# Maturing an Antibody Fv Against YfbV: One Change at a Time

The target was the UPF0208 membrane protein YfbV from Rheinheimera, in a sequence that may be one domain of it. The binder was an antibody Fv, with its heavy chain marked H: and its light chain L:. Residues were numbered sequentially along each chain, not by an antibody scheme.

Target sequence: MRTDVGHTLQLGVVYSQTWPRLQELNLMFPENRVIRLTLLLKMWMPPLAVLSVCVQLQYFGSSYLWSALACGLFMLALPLQGYFWLGVRSQSQLPPAVSHWYQDIRAQMQQAGVQVPQAATGKPCYADLANVLQSALRQLDKAFFHHWF

Starting design: VH: DVQLQESGPSLVKPSQTLSLTCSVTGDSSSLFRWSWIRKFPGNRLEYMGYVNLFGITYYNPSLKSRISITRDTSKNQYYLDLNSVTTEDTATYYCANMQRDYWGQGTLVTVSA VL: DIVLTQSPATLSVTPGNSVSLSCRASQSVKNYLHWYQQKSHESPRLLIKYGSIRESGIPSRFRGRGRGTRFRLSINSVETEDFGMYFCQQYYSRNLTFGGGTKLEIK

Co-folded model of the target and the binder:
């Protein structure tokens, strides 16, 4: 199911802020690689887009205005593509093995007596996993993650 | 409802490679990590290492130069290779998922000339 | 490596009496300690996880206590099926280690 583009981008921004920055997760999930790339694009593409438009107009004149703007808009769209992918990813259902792992982590957090994020309604998604992992990292230590990874 | 069974040779000569197979039957969808543990004749247990669902491995530093743990997810089998064995590697070898407390029955491997 | 020292090495007890097994770690493992039981010719069986939480299906006569470097497993009113080896195992470090074991035998 697809929501409008604006909502999906907002979900991607929230998801990028929720996903834990653990090296162990980089081997199992692409999220940190995509988040890092998206942040780099967000930082550098706006100034590069402006520079590109200015250089093209200076070198080729105002008759190339539409071509220069199209190039600049493409450059500005790159970080949005990253956040869109993250938004769609965050609402995707977990594969069965990962879903069982998510439930095990929640059960172990409950047994340890720490605060557990609200259970997902229906089948869990990657956003639910990110919330549980972030909460576990805050309340427990890396030894817990080494045991469950 | 999940069963793990170790298989392989019961006798291995020194300097050869010990190869064991762990076959997993039943509903293993909740199992994320497969470990190898061995028990020496003096009732001392040693954790050897694991492989997880994504193929990520960890090896005990004392064994790291000699050990390899691999998997074949299509056959639902997990393999232990221990190189250059000595008589001190004589032990009962277990495969296990320690998170859900599933253990195989163990297989005794004797290393002798 | 984290060394786990179990005492006593052997504990003889008459069924019906209570016993306490000790496990000492060379450094703090917080609560990340398991207790296993292994009977003759069987695979290990998890009794206590996270220092004090009984695994499902484990009788209430088994009780784990401790945190940091000192852990105890208590068995109230030992039954005949409880005899065998008991191991502590830490999972605080990635290099999991086991204690040397305590043999619980009939007096």
């Amino acid at each position: 199911m697809r929501t409008d583009v604006g909502h999906t981008l907002q979900l991607g921004v929230v998801y990028s802020q929720t996903w834990p920055r653990l090296q162990e997760l980089n081997l199992m999930f692409p999220e940190n690689r995509v988040i890092r790339l998206t942040l780099l694009l967000k930082m550098w593409m706006p100034p590069l887009a402006v520079l590109s438009v200015c250089v093209q107009l200076q070198y080729f004149g105002s008759s190339y205005l539409w071509s220069a703007l199209a190039c600049g808009l493409f450059m500005l769209a790159l970080p949005l593509q990253g956040y869109f992918w993250l938004g769609v990813r965050s609402q995707s259902q977990l594969p069965p093995a990962v879903s069982h792992w998510y439930q095990d982590i929640r059960a172990q957090m409950q047994q340890a007596g720490v605060q557990v994020p609200q259970a997902a309604t229906g089948k869990p998604c990657y956003a639910d996993l990110a919330n549980v992992l972030q909460s576990a990292l805050r309340q427990l230590d890396k030894a817990f993650f080494h045991h469950w990874f | 409802d999940v069963q793990l069974q170790e298989s392989g040779p019961s006798l291995v000569k020194p300097s050869q490679t010990l190869s064991l197979t762990c076959s997993v039957t039943g509903d293993s969808s909740s199992l994320f990590r497969w470990s190898w543990i061995r028990k020496f004749p003096g009732n001392r247990l040693e954790y050897m290492g694991y492989v997880n669902l994504f193929g990520i491995t960890y090896y005990n530093p004392s064994l790291k130069s000699r050990i390899s743990i691999t998997r074949d997810t299509s056959k639902n089998q997990y393999y232990l290779d221990l190189n250059s064995v000595t008589t001190e590697d004589t032990a009962t070898y277990y495969c296990a998922n320690m998170q859900r407390d599933y253990w195989g029955q163990g297989t005794l491997v004797t290393v002798s000339a | 490596d984290i060394v786990l020292t179990q005492s006593p090495a052997t504990l003889s007890v008459t069924p019906g009496n209570s016993v306490s097994l000790s496990c000492r770690a060379s450094q703090s493992v917080k609560n990340y300690l398991h207790w296993y039981q292994q009977k003759s010719h069987e695979s290990p069986r998890l009794l206590i996880k996270y220092g004090s939480i009984r695994e499902s299906g484990i009788p209430s006569r088994f009780r784990g206590r401790g945190r940091g470097t000192r852990f105890r497993l208590s068995i109230n009113s030992v039954e005949t099926e409880d005899f065998g080896m008991y191991f502590c195992q830490q999972y605080y470090s990635r290099n999991l280690t086991f204690g040397g074991g305590t043999k619980l035998e009939i007096k």

Every structure here was modelled, and every verdict on binding came from a computed estimate of the interface, not from a measurement.

In the starting model, the heavy chain covered target residues M28, H100 and W101 and the C-terminal stretch H146 to F149. H:F32 and H:F54 lay against M28, H:R33 and H:Q99 hydrogen-bonded to the backbone of that stretch, and H:R100 formed a salt bridge with D104. The light chain sat over D141, A143 and Q111, with L:K30 paired to D141. Each variant below was compared with the parent sequence, meaning the best design at that point.

## H:F54->Y with H:Q99->H

Entry — H:F54->Y and H:Q99->H, binder against the target: a predicted improvement on the running best. Both changes were carried forward. In CDR-H2, F54 had rested on target M28; Y54 kept that contact and added F29. In CDR-H3, H99 repeated what Q99 had done, with a side-chain hydrogen bond to the backbone of H147 and packing on H147 and W148. The wider contact of Y54 may have helped, but the pair was tested together, so neither change could take the credit.

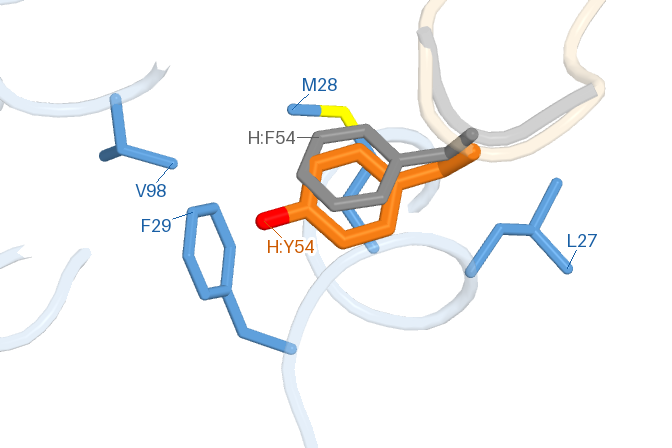
Close-up of H:F54->Y near target L27, M28, F29 and V98, with the old side chain gray, the new one orange and the target blue. Each close-up shows one of several predicted models, with close polar atoms joined by dashes; some don't hold up in repeat predictions, and the text doesn't count them.

## H:S30->E with L:S93->I

Two changes were made to the binder: H:S30->E and L:S93->I. The predicted outcome for binding was a decline, so the parent sequence stayed as it was. In CDR-H1, both S30 and E30 packed on target H100. In CDR-L3, position 93 had no steady target contact before or after. The losses lay elsewhere: H:Y54 left F29 and L:Y50 left A112. The contacts did not show which change was responsible.

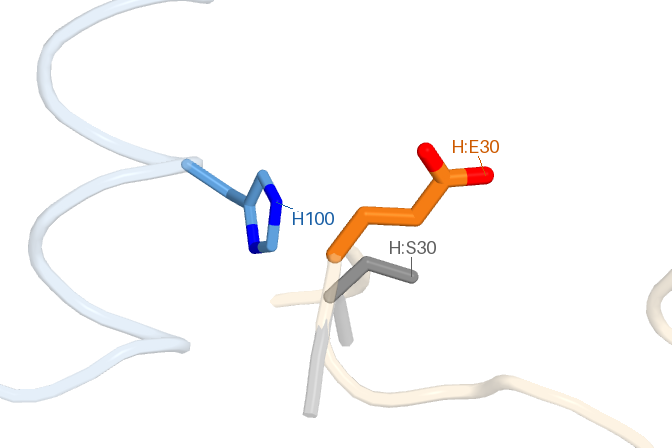
Close-up of H:S30->E beside target H100.

## H:L53->F

Introduced into the binder, H:L53->F gave a modelled affinity that was improved, and F53 joined the parent sequence. In CDR-H2, L53 had touched only target A97, whereas F53 reached P95, A97 and V98. The larger aromatic side chain probably covered more of this nonpolar patch. The backbone of H:S30 also gained a hydrogen bond to H100, while H:I56 lost its packing on M28.

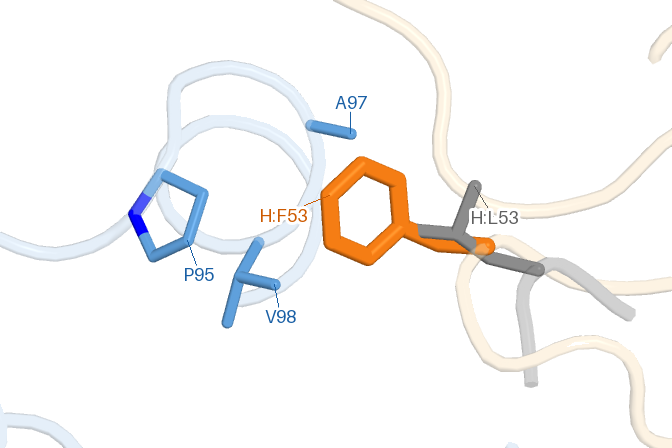
Close-up of H:L53->F against target P95, A97 and V98.

## H:R100->Y

Entry — H:R100->Y, binder against the target: a large predicted regression from the running best. R100 was retained. This CDR-H3 arginine had packed on target H100 and D104 and held a salt bridge with D104. Y100 still made a hydrogen bond to D104 but carried no positive charge to pair with the acid, which is the likely reason for the drop. The backbone bond from H:S30 to H100 was lost as well.

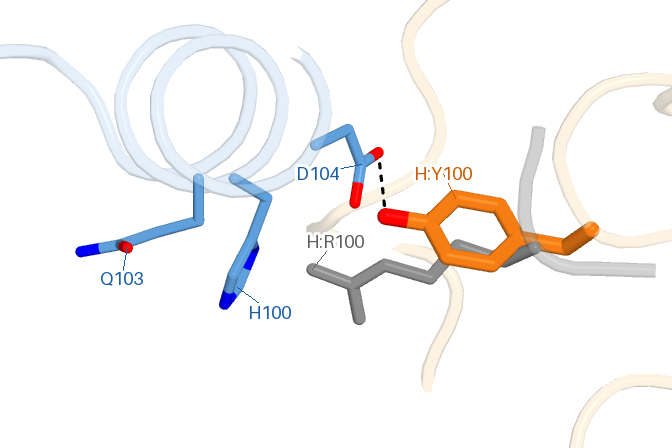
Close-up of H:R100->Y near target H100, Q103 and D104.

## H:F53->W

A change was made to the binder: H:F53->W. The predicted outcome for binding was a steep decline, and F53 stayed. W53 still packed on target A97 and V98 but lost P95. Nearby, H:Y54 lost V98, H:R100 lost its packing on H100, and L:Y32 lost its packing on D141; H:R33 gained a hydrogen bond to the backbone of H146. Tryptophan is bulkier than phenylalanine, and the patch may not have had room for it.

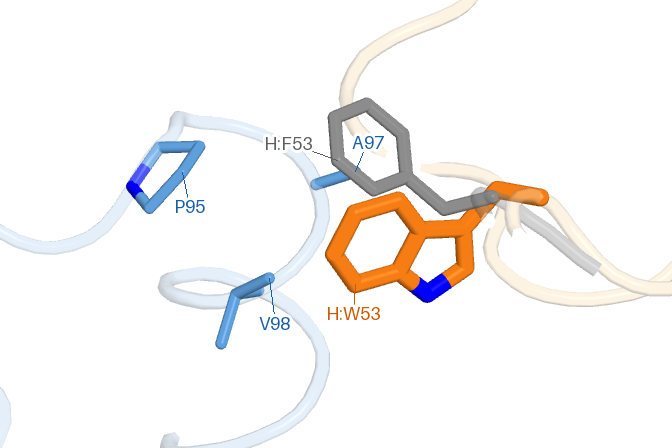
Close-up of H:F53->W against target P95, A97 and V98.

## H:H99->Q

Introduced into the binder, H:H99->Q gave a predicted affinity that was compromised, so H99 was kept. This variant undid one half of the first pair. In CDR-H3, Q99 held the hydrogen bond to the backbone of target H147 and the packing on W148, but no longer packed on H147. H:N52 gained a bond to the backbone of F149, while H:S30 lost its backbone bond to H100. With gains and losses mixed, the contacts did not single out a cause.

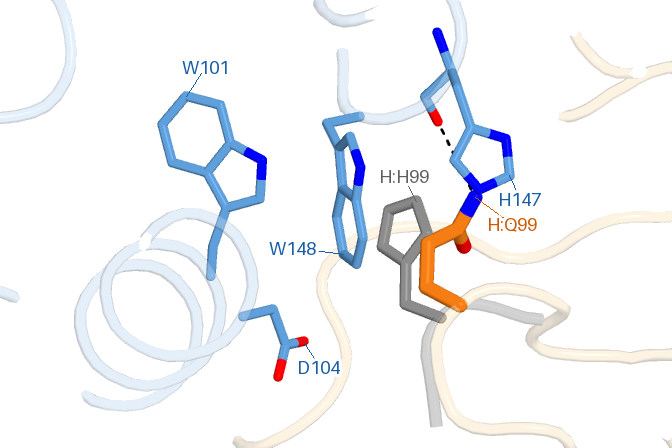
Close-up of H:H99->Q near target W101, D104, H147 and W148.

## H:L31->Y

Entry — H:L31->Y, binder against the target: a predicted improvement on the running best. Y31 was carried forward. In CDR-H1, L31 had made only slight contact with target A97 and H100, whereas Y31 packed firmly on H100. An aromatic ring is a natural partner for a histidine ring, which plausibly explains the gain.

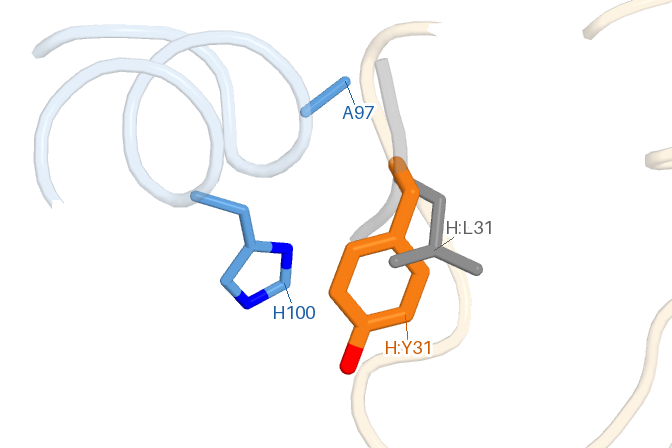
Close-up of H:L31->Y near target A97 and H100.

## H:Y54->F

A change was made to the binder: H:Y54->F. The predicted outcome for binding was a decline, and Y54 remained. This reversed the other half of the first pair. Before and after, the CDR-H2 ring packed on target M28, F29 and V98, and H:I56 even regained M28. The only thing removed was the tyrosine hydroxyl, so its polarity may have mattered, although no listed contact showed how.

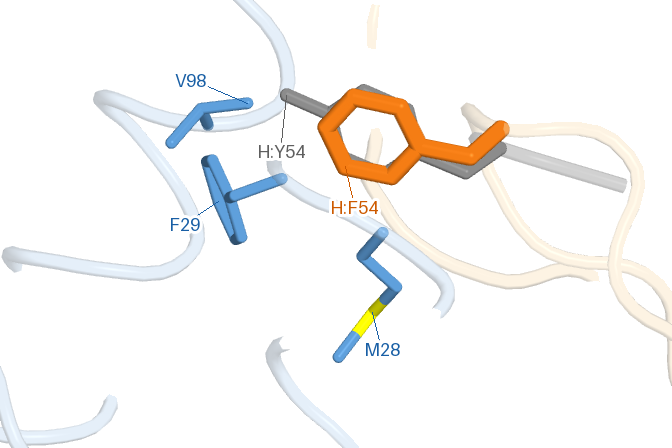
Close-up of H:Y54->F against target M28, F29 and V98.

## H:F32->Q with H:R33->L

Introduced into the binder, H:F32->Q and H:R33->L together gave a modelled affinity that was badly compromised, and neither was kept. In CDR-H1, F32 had packed on target M28 and W101, and R33 had hydrogen-bonded to the backbone of H147. The model could not place Q32 or L33 reliably, so their new contacts could not be read. The pair swapped a greasy ring for a polar chain and a charged chain for a greasy one, and the test did not separate the two effects.

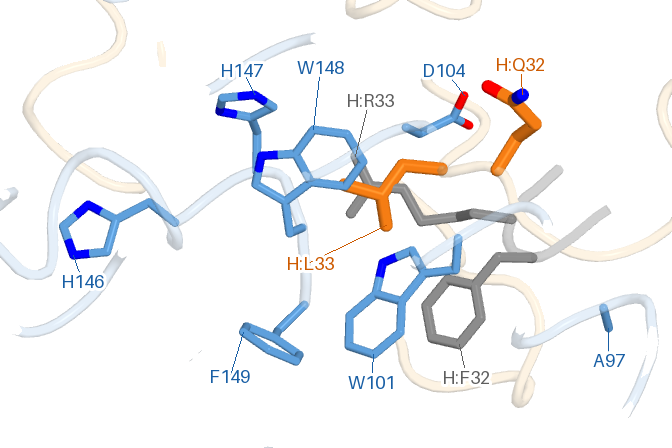
Close-up of H:F32->Q and H:R33->L near target A97, W101, D104, H146, H147, W148 and F149.

## L:I53->R with L:L96->T

Entry — L:I53->R and L:L96->T, binder against the target: no predicted change from the running best. The parent sequence was left alone. In CDR-L2, I53 had packed on target Q111, and R53 only grazed it. Position 96 in CDR-L3 had no steady target contact either way. Around them, L:K49 exchanged packing on Q111 for a hydrogen bond to it, L:Y50 lost A112, and H:R33 gained packing on F149. These small shifts may have offset one another.

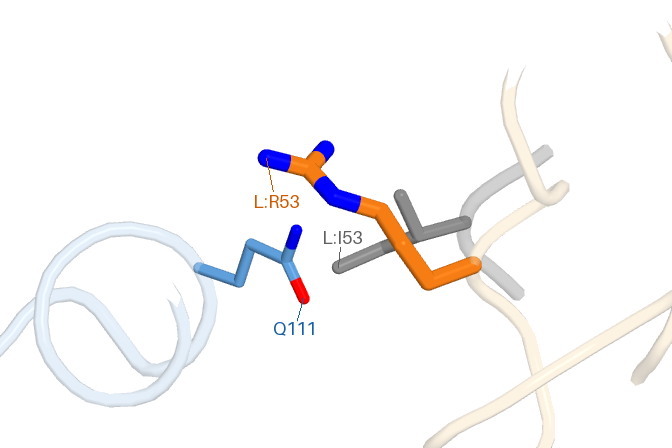
Close-up of L:I53->R beside target Q111.

## H:F32->R

A change was made to the binder: H:F32->R. The predicted outcome for binding was a sharp decline, so F32 stayed. Here position 32 was tested alone. F32 had packed on target M28 and W101, and R32 could not be placed with confidence. A charged side chain is a poor substitute for an aromatic one against such nonpolar neighbors, which probably accounts for the loss.

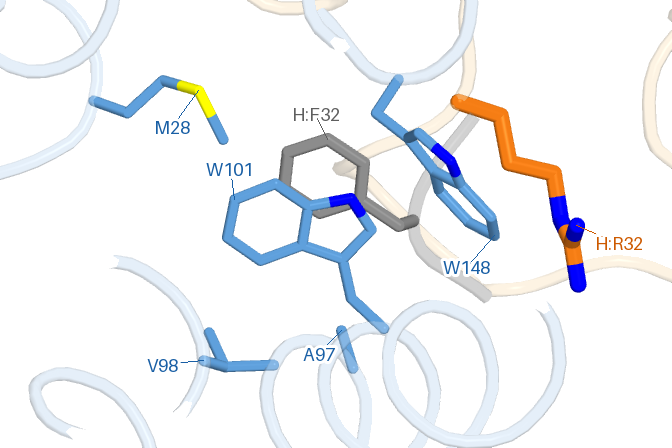
Close-up of H:F32->R near target M28, A97, V98, W101 and W148.

## L:L96->T

Introduced into the binder, L:L96->T gave a predicted affinity that was conserved, and L96 stayed in place. Neither leucine nor threonine made a steady target contact from this CDR-L3 position, which fits the flat result.

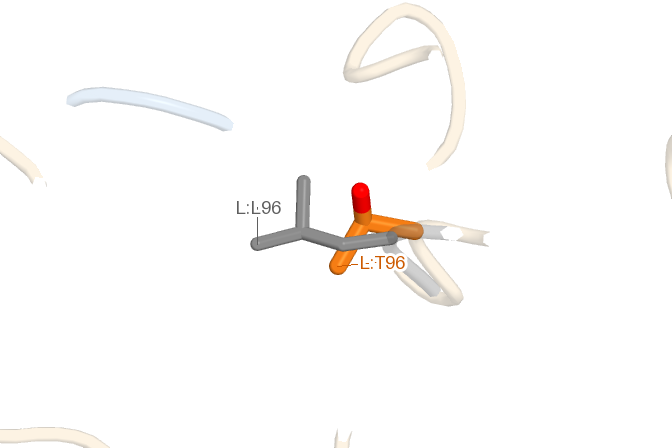
Close-up of L:L96->T, with no target residue close enough to be drawn.

## H:Y31->P

Entry — H:Y31->P, binder against the target: a large predicted regression from the running best. Y31 was retained. It had packed on target H100 from CDR-H1, and the model gave P31 no dependable position. Proline has no aromatic ring and stiffens the backbone, and either property could have hurt.

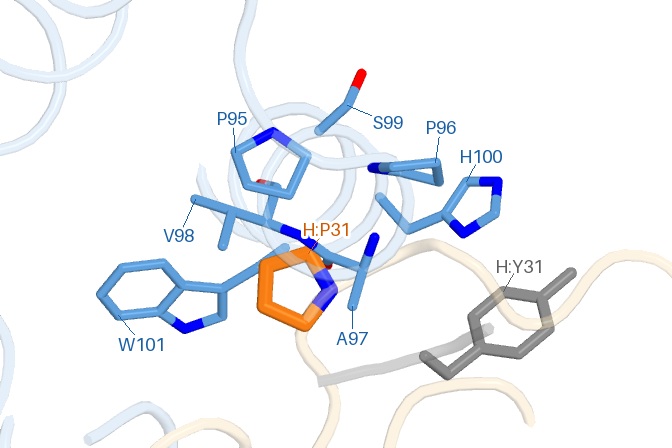
Close-up of H:Y31->P laid onto the earlier design's pose, near target P95, P96, A97, V98, S99, H100 and W101.

## H:M98->L

A change was made to the binder: H:M98->L. The predicted outcome for binding was no change, and M98 was kept. This CDR-H3 residue had no steady target contact before or after, and one nonpolar side chain simply replaced another.

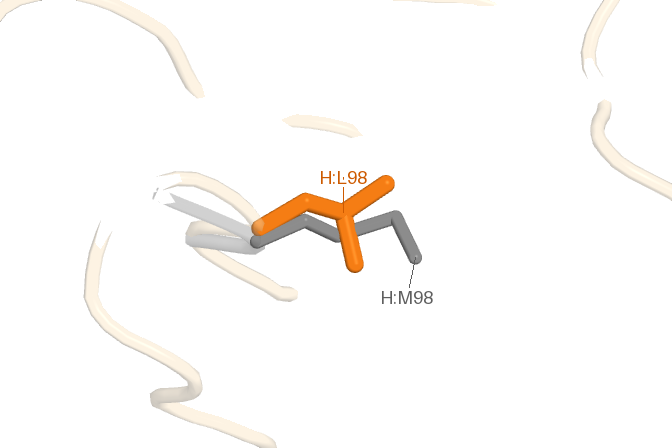
Close-up of H:M98->L, with no target residue close enough to be drawn.

## H:H99->N

Introduced into the binder, H:H99->N gave a modelled affinity that was conserved, so H99 stayed. N99 kept its packing on target W148 but lost both the packing on H147 and the hydrogen bond to its backbone. H:N52 gained a bond to the backbone of F149 and H:F32 gained V98, while L:Y32 lost its contacts with D141. The gains may have balanced the losses, but the contacts did not explain why asparagine was tolerated here and glutamine was not.

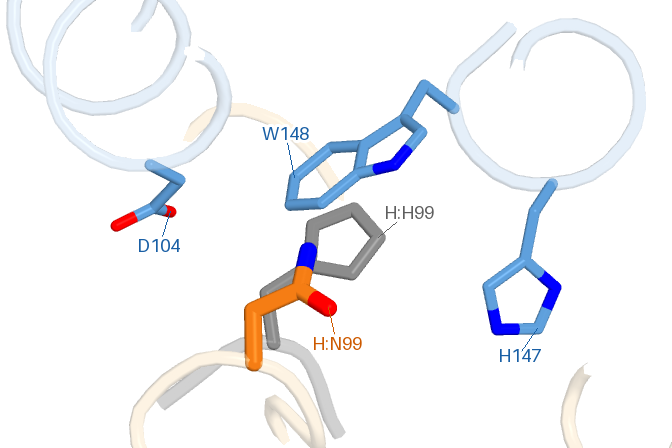
Close-up of H:H99->N near target D104, H147 and W148.

## H:I56->V

Entry — H:I56->V, binder against the target: no predicted change from the running best. I56 remained. At this edge of CDR-H2, I56 had only brushed target L27 and M28, and V56 packed on L27. The two side chains are similar in size and greasiness, which suits a neutral result.

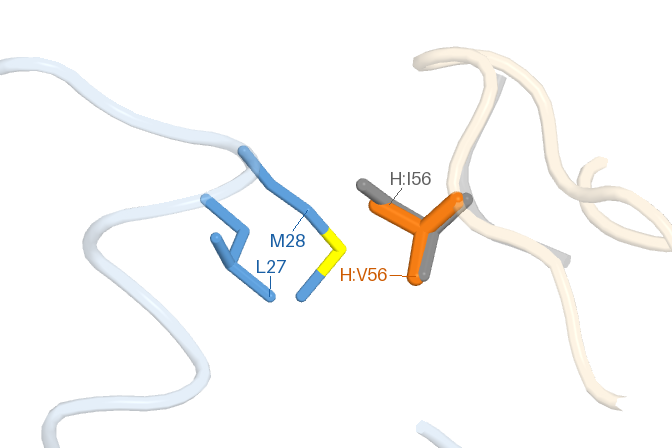
Close-up of H:I56->V near target L27 and M28.

## H:Y54->V

A change was made to the binder: H:Y54->V. The predicted outcome for binding was a steep decline, and Y54 was kept. Y54 had packed on target M28, F29 and V98, while V54 held only M28. H:S30 also lost its backbone bond to H100 and H:F53 lost P95, though H:F32 gained F149. Valine is small and has no ring, so it probably left much of this surface uncovered.

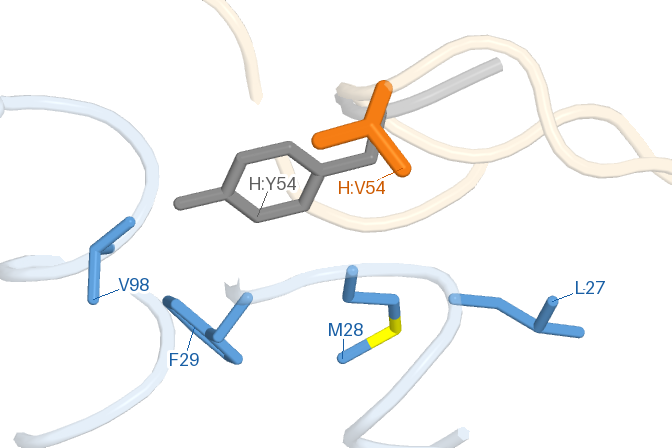
Close-up of H:Y54->V against target L27, M28, F29 and V98.

## The best design

The best design was the parent sequence that came out of H:L31->Y. It carried four changes from the start: H:L31->Y, H:L53->F, H:F54->Y and H:Q99->H. It was predicted to bind far better than the starting design, with moderate confidence in its modelled interface.

Final design: VH: DVQLQESGPSLVKPSQTLSLTCSVTGDSSSYFRWSWIRKFPGNRLEYMGYVNFYGITYYNPSLKSRISITRDTSKNQYYLDLNSVTTEDTATYYCANMHRDYWGQGTLVTVSA VL: DIVLTQSPATLSVTPGNSVSLSCRASQSVKNYLHWYQQKSHESPRLLIKYGSIRESGIPSRFRGRGRGTRFRLSINSVETEDFGMYFCQQYYSRNLTFGGGTKLEIK

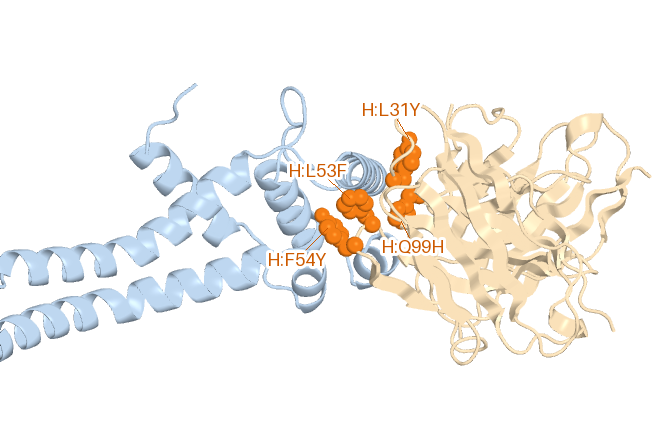
The whole final complex, with the target pale blue, the binder pale orange and the side chains that differ from the start shown as orange spheres.

## What this target wants from a binder

The predictions favored a heavy chain that lays aromatic side chains over the target's nonpolar surface. Position H:32 called for phenylalanine against M28 and W101: arginine alone was costly, and so was glutamine when paired with a change at H:33. Position H:53 favored phenylalanine against P95, A97 and V98, with leucine weaker and tryptophan much worse. At H:54, tyrosine was predicted better than phenylalanine and far better than valine, so both the ring and the hydroxyl seemed to count. At H:31, tyrosine against H100 was preferred to leucine, and proline was best avoided.

Charge mattered at H:100, where arginine faced D104 and tyrosine was a poor replacement. H:R33 may matter too, but it was only tested alongside H:F32. At H:99, histidine and asparagine came out level and glutamine worse, for reasons the contacts left open.

Other positions looked more forgiving. H:I56->V, H:M98->L and L:L96->T were each neutral, and L:I53->R appeared so in combination. The decline with H:S30->E and L:S93->I is a reason for caution at both sites, without showing which was at fault.